A binder for this site has to deal with two kinds of chemistry at once. The target, the UPF0102 protein PaecuDRAFT_0552 from Paenibacillus, presents a helical surface where greasy side chains lie among charged and polar ones, next to a short turn rich in arginine. Covering the greasy parts means displacing water from their neighbors too, and that has an energetic cost. The binder here is a nanobody, with binding loops CDR1, CDR2 and CDR3. All structures and outcomes below are computed predictions, and none comes from an assay.

The target sequence is: MIKSNRIETGKIGEAAAERHLVEAGYLIRERNWRCRAGEVDIIAEQDGTMVVIEVRTRRSSSSAAFGLAAESVDFRKCQKVRMVTEIYLQTRKLSGRTVRFDVITVMLGADNTLINLTHIQNAF

The starting nanobody is: EVQLVESGGGLVQAGGSLRLSCAASGSTSNIDMMGWYRQAPGKQRVVVASIFSDGETFYSNSVKGRFTISRDNAKNTVYLQMNSLKPEDTAVYYCWLMKSPDNDYWGQGTQVTVSS

Backbone model:
Amino acid sequence: MIKSNRIETGKIGEAAAERHLVEAGYLIRERNWRCRAGEVDIIAEQDGTMVVIEVRTRRSSSSAAFGLAAESVDFRKCQKVRMVTEIYLQTRKLSGRTVRFDVITVMLGADNTLINLTHIQNAF
Amino acid sequence: EVQLVESGGGLVQAGGSLRLSCAASGSTSNIDMMGWYRQAPGKQRVVVASIFSDGETFYSNSVKGRFTISRDNAKNTVYLQMNSLKPEDTAVYYCWLMKSPDNDYWGQGTQVTVSS
């Protein structure tokens, strides 16, 4: 059976992002947390701050462009992530916590090796 | 294309009430979720309340027990009844709806000002 490379690529990218976060001293609280309003890739904690991370994984062989169109979609996605985060905090009784929203971009080679990882804090 | 028309904002004394409404027109089939966000000066836009097509609701903690969201699916209209208003409720309130995760729409916003 051949699995979709997009699903496997996403899982590899999220695993790479998680390893980066753990090595940098973050505590992982949630992976792929979902509610009816949507989902969030990683929720972590750093020094008492709740850090919500969106992971973007690309392969070096990809020719997809993410210019201005990606920027316009980013606003709507960011508002969705903020809503899902409020639902999460309420569900876990953590509504008083300071929250930060980060992006981790992961680039993989054809053999699934990590080519590059960029962690952008306060990305949105 | 979907157009959102908001009404009901204004100035009200603390402890008072306002009712916001937002009517959707245009390509209004398959609207999954409707709701309200607000943005106070210098603050981020945050969710206030949302309601799904089957009537399931969510409220932020800051408004639970004071605000009630409802929708009229036949009119594609969402309402926000705001009771026991406080000065900290002062914000621009934005109507919002989602047809799918990548297909959502925003209103222009309506000012709500609560005087102490």
């Amino acid at each position: 059976m051949i699995k979709s490379n997009r699903i496997e690529t996403g899982k590899i990218g999220e695993a790479a992002a998680e390893r980066h976060l753990v090595e940098a001293g973050y505590l992982i609280r949630e992976r792929n947390w979902r509610c009816r309003a949507g989902e969030v890739d990683i929720i972590a904690e750093q020094d008492g701050t709740m850090v919500v991370i969106e992971v973007r994984t690309r392969r070096s062989s990809s020719s997809a462009a993410f210019g201005l169109a990606a920027e316009s979609v980013d606003f709507r996605k960011c508002q969705k992530v903020r809503m899902v985060t409020e639902i999460y905090l309420q569900t876990r009784k953590l509504s008083g916590r300071t929250v930060r929203f980060d992006v981790i971009t992961v680039m993989l080679g054809a053999d699934n090796t990590l080519i590059n990882l960029t962690h952008i804090q306060n990305a949105f | 294309e979907v157009q959102l028309v908001e009404s009901g904002g204004g100035l009200v004394q603390a402890g008072g009430s306002l009712r916001l409404s937002c009517a959707a027109s245009g390509s209004t089939s398959n609207i999954d979720m409707m709701g309200w966000y607000r943005q106070a000066p210098g603050k981020q836009r945050v969710v206030v309340a949302s309601i799904f097509s089957d009537g399931e609701t969510f409220y932020s903690n800051s408004v639970k027990g004071r605000f009630t969201i409802s929708r009229d699916n036949a009119k594609n209209t969402v309402y926000l009844q705001m009771n026991s208003l406080k000065p900290e409720d002062t914000a621009v309130y934005y109507c919002w709806l989602m047809k799918s995760p990548d297909n959502d729409y925003w209103g222009q916003g309506t000012q709500v000002t609560v005087s102490s």

Residues are numbered sequentially along each chain, not by an antibody scheme. Mutations are always in the nanobody, and each variant is compared with the current lead, the best design so far. At first that is the starting sequence, which has no reliably predicted position on the target.

The first variant combines D54Y and E56Y in CDR2 with D102R in CDR3, replacing acidic residues whose contacts are unknown. Computed binding goes down. The variant has no trustworthy pose either, so contacts cannot explain the drop.

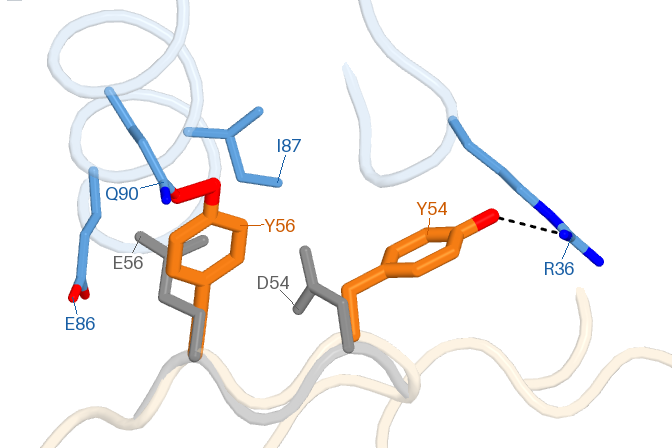
E56Y and D54Y near the target's Arg36, Glu86, Ile87 and Gln90, with the old binder laid onto the new pose; old side chains are gray, new ones orange and target residues blue. Each close-up shows one of several predicted models, with close polar atoms joined by dashes; the discussion ignores those that don't recur across predictions.

D32S in CDR1 and D54Y exchange aspartates, again without known partners, for uncharged hydroxyl-bearing residues. The pair is predicted to destabilize the complex, and the placement stays uncertain. Both variants so far remove negative charge, which may be unhelpful against a target with many basic residues.

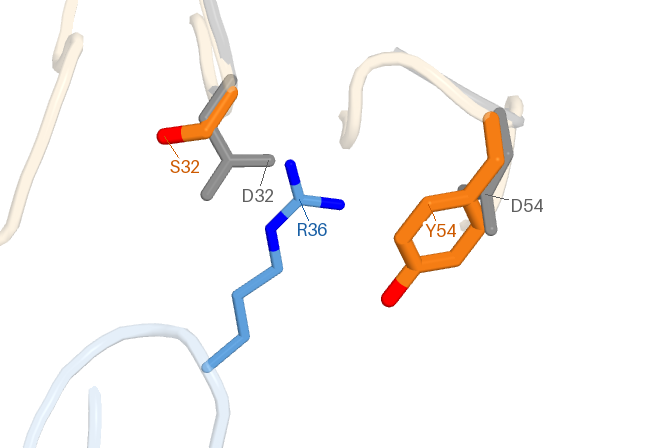
D54Y and D32S near the target's Arg36, with the old binder laid onto the new pose.

F52Y, D54F and P101F add a hydroxyl and new aromatic rings at positions with no assignable contacts. Computed binding falls. The extra hydrophobic surface does not settle the nanobody in any one place.

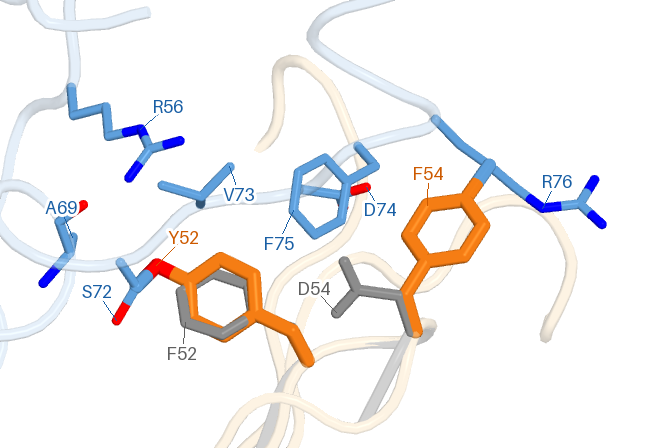
F52Y and D54F beside the target's Arg56, Phe75, Arg76 and neighbors, with the old binder laid onto the new pose.

The next variant pairs D54Q with W96Y and P101W in CDR3, where the old residues' partners are equally unknown. These mutations are predicted to destabilize the complex, and no dependable pose appears. Every variant so far has lost Asp54, but always alongside other changes, so it is only a suspect.

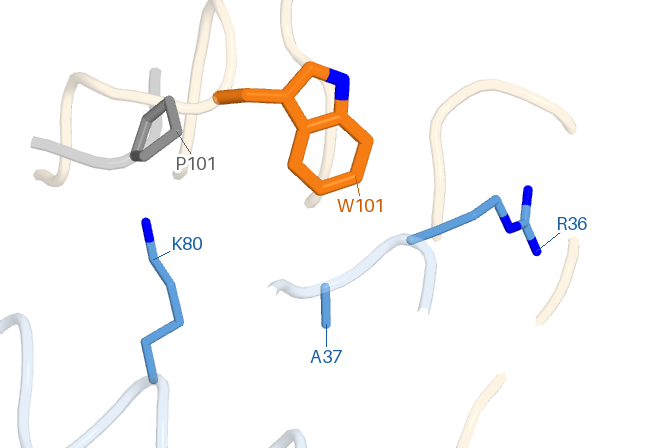
P101W with the target's Arg36, Ala37 and Lys80.

Y59W, alone, enlarges a CDR2 aromatic residue that has no established contact. Computed binding goes up sharply, and this variant becomes the current lead. The nanobody now has a credible pose, with a backbone hydrogen bond between position 59 and the target's Gln90. The gain belongs to this mutation, but a backbone bond does not explain why the side chain matters. Perhaps the indole influences how this part of CDR2 sits against the helix.

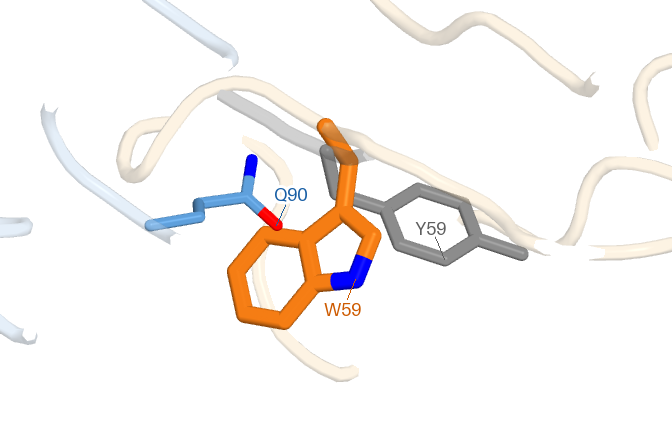
Y59W and the target's Gln90, with the old binder laid onto the new pose.

W59Y restores the tyrosine, together with M98L and N103D in CDR3. In the current lead, Trp59 makes the backbone bond, Met98 rests on the target's Ala37, and Asn103 has no lasting contact. Computed binding goes down. Tyr59 and Leu98 keep their predecessors' contacts, and Asp103 finds no steady partner. Elsewhere, the nanobody's Thr57 gains a backbone bond to the target's Gln90 and its Trp96 reaches the target's Lys80, while its Pro101 leaves Ala37. These mixed shifts give no clear cause, though they show that the bond at 59 does not require tryptophan.

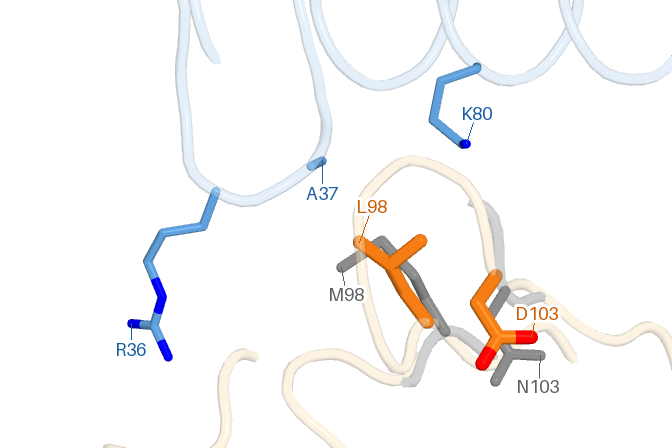
M98L and N103D with the target's Arg36, Ala37 and Lys80.

F52Y and D104A alter a ring that lies against the target's Arg36 and an aspartate that forms a salt bridge with the target's Arg76. The combination is predicted to destabilize the complex severely, and the defined pose disappears. Alanine cannot make that salt bridge, and the tyrosine hydroxyl may fit poorly. Either could be responsible.

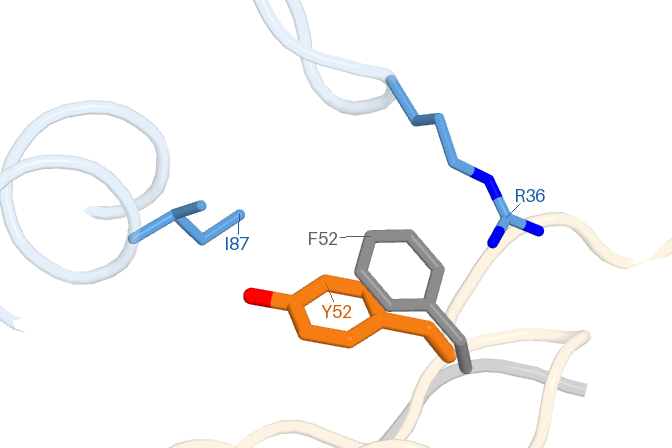
F52Y with the target's Arg36 and Ile87, the variant laid onto the earlier design's pose.

F52V shrinks the same ring to a small branched side chain, and P101S accompanies it. Pro101 sits against the target's Ala37 and Gly38 and makes a backbone hydrogen bond to the target's Lys80. Computed binding drops steeply, leaving no reliable placement. Valine probably offers too little surface to Arg36, and serine may loosen a loop that proline restrains, but the effects cannot be separated here.

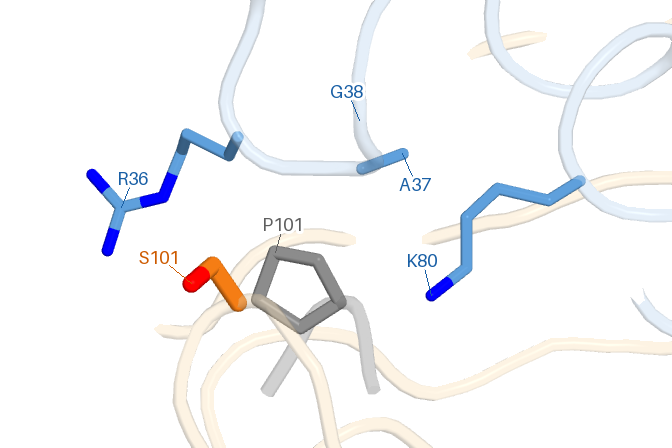
P101S with the target's Arg36, Ala37, Gly38 and Lys80.

D32N, F58Y and P101M touch all the binding loops. Asp32 forms a salt bridge with the target's Arg36, Phe58 lies on the target's Ile87 and Gln90, and Pro101 has the contacts just described. Computed binding is essentially unchanged, so the current lead stays. Asn32 bonds to the backbone of Arg36, Tyr58 packs as before, and Met101 keeps Gly38 and the Lys80 bond but loses Ala37. Meanwhile the nanobody's Met33 picks up Ala37 and its Glu56 pairs with Arg36. Losses and gains plausibly cancel, with one carboxylate standing in for another.

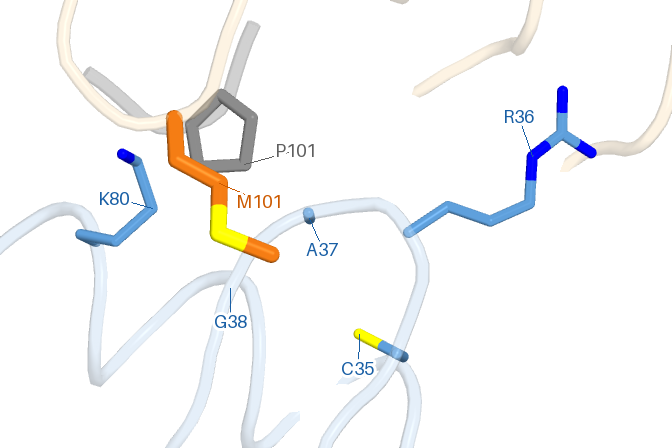
P101M with the target's Cys35, Arg36, Ala37, Gly38 and Lys80.

Another variant carries S50Q, W59I and D102N. Ser50 is tucked against the target's Met83, Trp59 bonds through its backbone to the target's Gln90, and Asp102 only grazes the target's Lys80. Computed binding goes down a long way, and the nanobody can no longer be placed with confidence. Glutamine may be too long for the space beside Met83, or isoleucine may support CDR2 less well than a ring does.

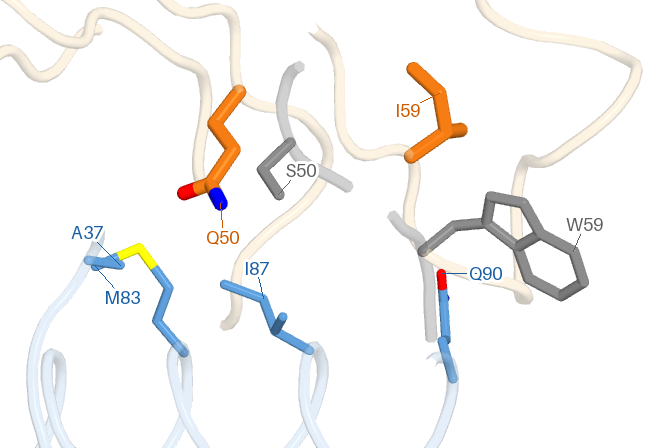
S50Q and W59I with the target's Ala37, Met83, Ile87 and Gln90.

M33L and F58Y are conservative changes to a CDR1 methionine on the target's Met83 and the ring on the target's Ile87 and Gln90. Together they are predicted to stabilize the complex, and both are carried into the current lead. The new residues touch the same partners as the old, so the contacts leave the gain unexplained. Leucine has fewer rotatable bonds and may be cheaper to fix in place, while tyrosine keeps the ring and adds a polar edge. Neither is tested alone.

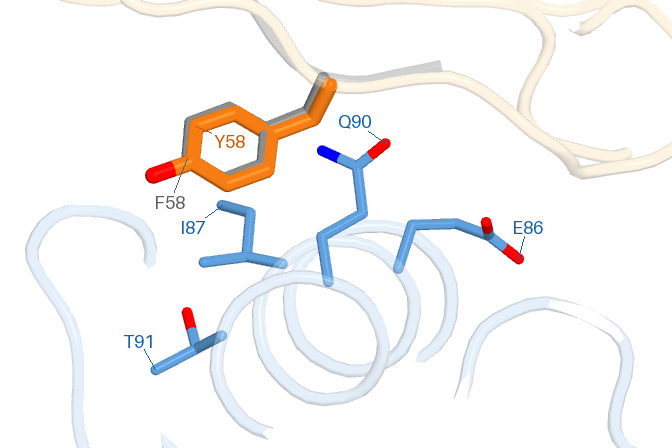
F58Y with the target's Glu86, Ile87, Gln90 and Thr91.

F52Y is now combined with P101Y. In this lead, Phe52 touches the target's Ile87 as well as Arg36, and Pro101 still meets the target's Ala37, Gly38 and Lys80. Computed binding falls heavily, although a pose survives. Tyr52 keeps Arg36 and bonds to the backbone of Ala37 but loses Ile87. Tyr101 merely brushes the target from Cys35 to Gly38 and at Lys80, without the backbone bond. Close packing seems to have been traded for glancing contact, and a new hydrogen bond does not make up for it.

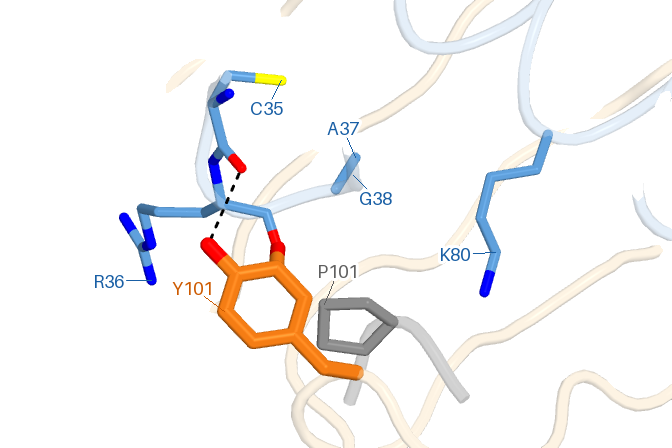
P101Y with the target's Cys35, Arg36, Ala37, Gly38 and Lys80.

D54N, Y58N and W96F change, respectively, a salt bridge partner of the target's Arg36, the ring on the target's Ile87 and Gln90, and an indole on the target's Met83. They are predicted to destabilize the complex greatly, and no convincing pose remains. Removing a charge and shrinking hydrophobic contacts could each hurt, so the blame cannot be apportioned.

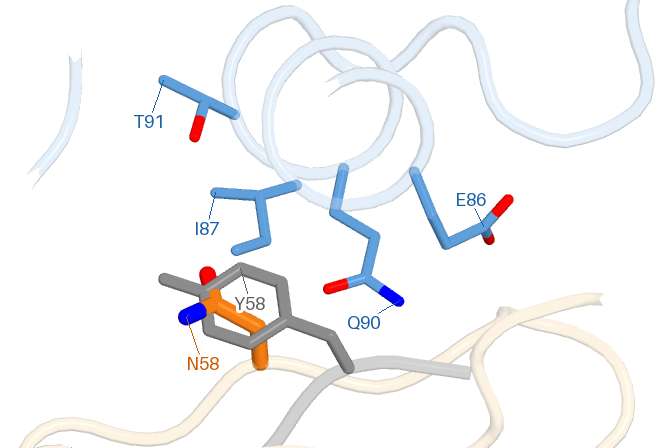
Y58N with the target's Glu86, Ile87, Gln90 and Thr91.

D32T, W59F and P101E come next. They replace an aspartate paired with the target's Arg36, the tryptophan bonded to the target's Gln90, and the proline beside the target's Ala37, Gly38 and Lys80. Computed binding goes up, and the current lead takes on all three. Thr32 has no steady contact, but the nanobody's Glu56 now pairs with Arg36. Phe59 retains the backbone bond. Glu101 gives up Ala37, keeps Gly38 and the Lys80 bond, and adds a salt bridge to the target's Arg34. The nanobody's Lys64 also gains a hydrogen bond to the target's Ser95, while its Asn61 leaves the target's Gly96. Reaching another arginine is an attractive explanation, though no variant isolates it.

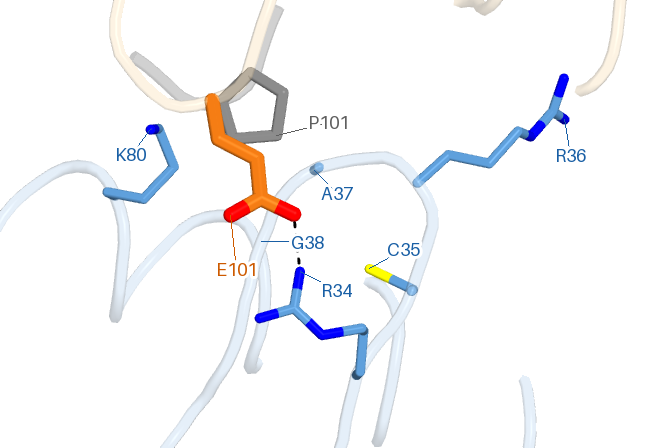
P101E with the target's Arg34, Arg36, Gly38, Lys80 and neighbors.

F52L, F59R and D102Y replace the ring on the target's Arg36 and Ile87, the residue bonded to the target's Gln90, and the aspartate that skims the target's Lys80. Computed binding plunges, and the pose becomes indeterminate. The variant loses aromatic rings in CDR2 and grows more positive opposite a basic surface, and either may contribute.

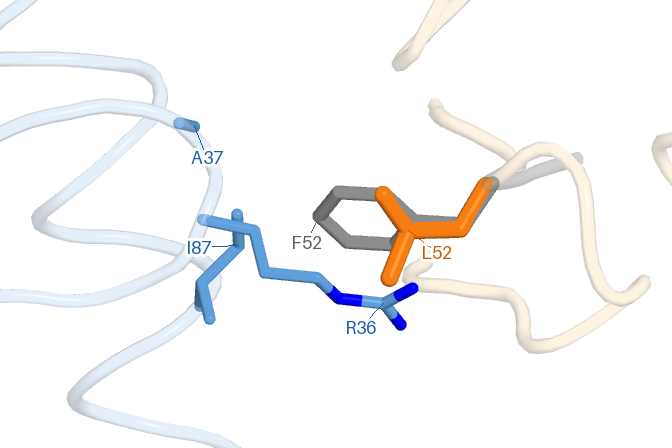
F52L with the target's Arg36, Ala37 and Ile87, the variant laid onto the earlier design's pose.

Y58E, by itself, puts a carboxylate in place of the ring covering the target's Ile87 and Gln90. It is predicted to destabilize the complex strongly, with no secure pose left. The likely reason is lost packing, since glutamate, like the asparagine tried earlier, is a poor cover for isoleucine. Repulsion from the target's nearby Glu86 may add to the cost. Negative charge evidently does not suit every part of this site.

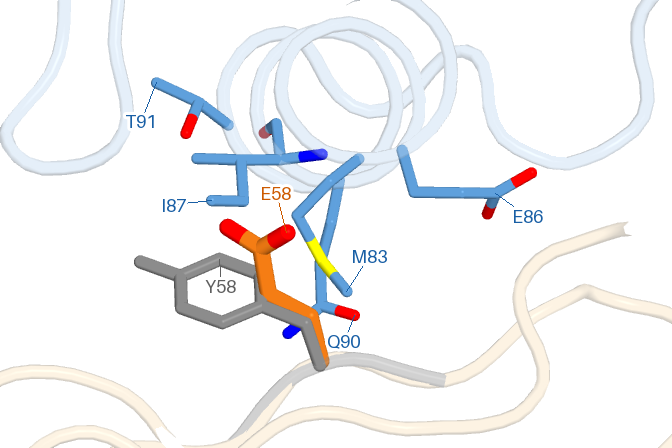
Y58E with the target's Met83, Glu86, Ile87, Gln90 and Thr91, the variant laid onto the earlier design's pose.

F52V returns as a single mutation, removing the ring that touches the target's Arg36 and Ile87. Computed binding goes down sharply, and the predicted placement breaks down. This mutation is therefore enough to do the damage in the current lead. Valine is hydrophobic but probably too short to span both partners. The leucine and tyrosine variants, though not isolated, also fit a preference for a flat ring without a hydroxyl.

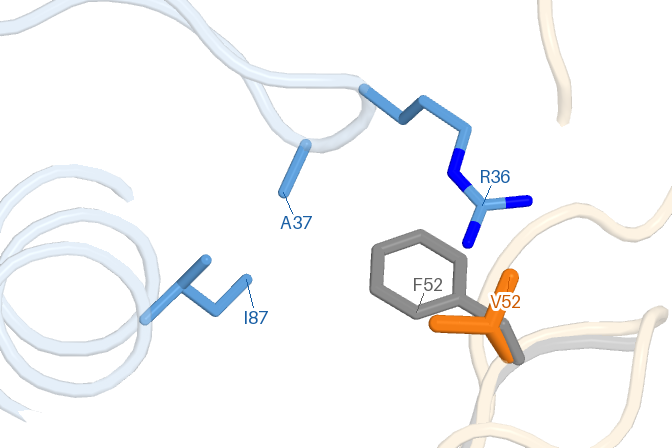
F52V with the target's Arg36, Ala37 and Ile87, the variant laid onto the earlier design's pose.

Y58R and E101L change the ring on the target's Ile87 and Gln90 and the glutamate that engages the target's Arg34, Gly38 and Lys80. The pair is predicted to destabilize the complex markedly, and no reliable pose is found. Leucine cannot form the salt bridge, and arginine, like the other non-aromatic residues tried at 58, probably fails to reproduce the ring's packing.

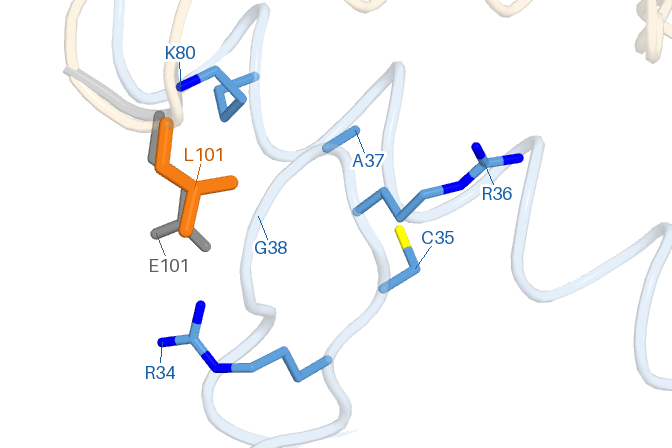
E101L with the target's Arg34, Arg36, Gly38, Lys80 and neighbors, the variant laid onto the earlier design's pose.

The best design overall carries D32T, M33L, F58Y, Y59F and P101E. Its computed binding is far above that of the start, and its interface is predicted with confidence.

Its sequence is: EVQLVESGGGLVQAGGSLRLSCAASGSTSNITLMGWYRQAPGKQRVVVASIFSDGETYFSNSVKGRFTISRDNAKNTVYLQMNSLKPEDTAVYYCWLMKSEDNDYWGQGTQVTVSS

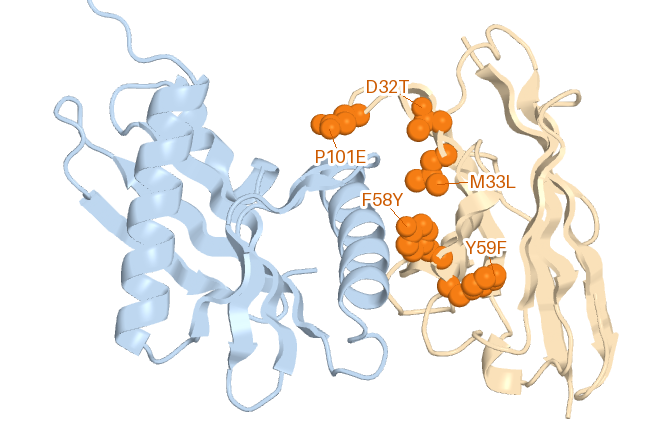
The whole final complex, with the target pale blue, the nanobody pale orange and side chains that differ from the start as orange spheres.

The predictions favor a binder that covers the target's helix with hydrophobic side chains and meets the surrounding arginines with carboxylates. The best-supported needs are aromatic rings: phenylalanine at nanobody position 52, against the target's Arg36 and Ile87, and tyrosine or phenylalanine at 58, over Ile87 and Gln90. The target's Met83 is surrounded by the nanobody's Leu33, Tyr37, Val47, small Ser50 and Trp96, while the nanobody's Arg45 and Trp106 rest on the target's Phe75. Of these framework residues, Tyr37, Arg45, Val47 and Trp106 are never varied, so their importance is inferred from the structure alone. Nanobody positions 57 and 59 make backbone bonds to Gln90, and only aromatic residues at 59 appear in well-defined poses.

Around this core, the modelled interface pairs the nanobody's Asp54 and Glu56 with the target's Arg36, Glu101 with Arg34, and Asp104 with Arg76. None of these bridges is tested alone, and the one from position 32 appears dispensable when Glu56 takes over. The predictions argue most firmly against valine at 52 and glutamate at 58. More tentatively, they disfavor other departures from those rings, a bulky aromatic at 101, and removal of the acids that face the target's arginines.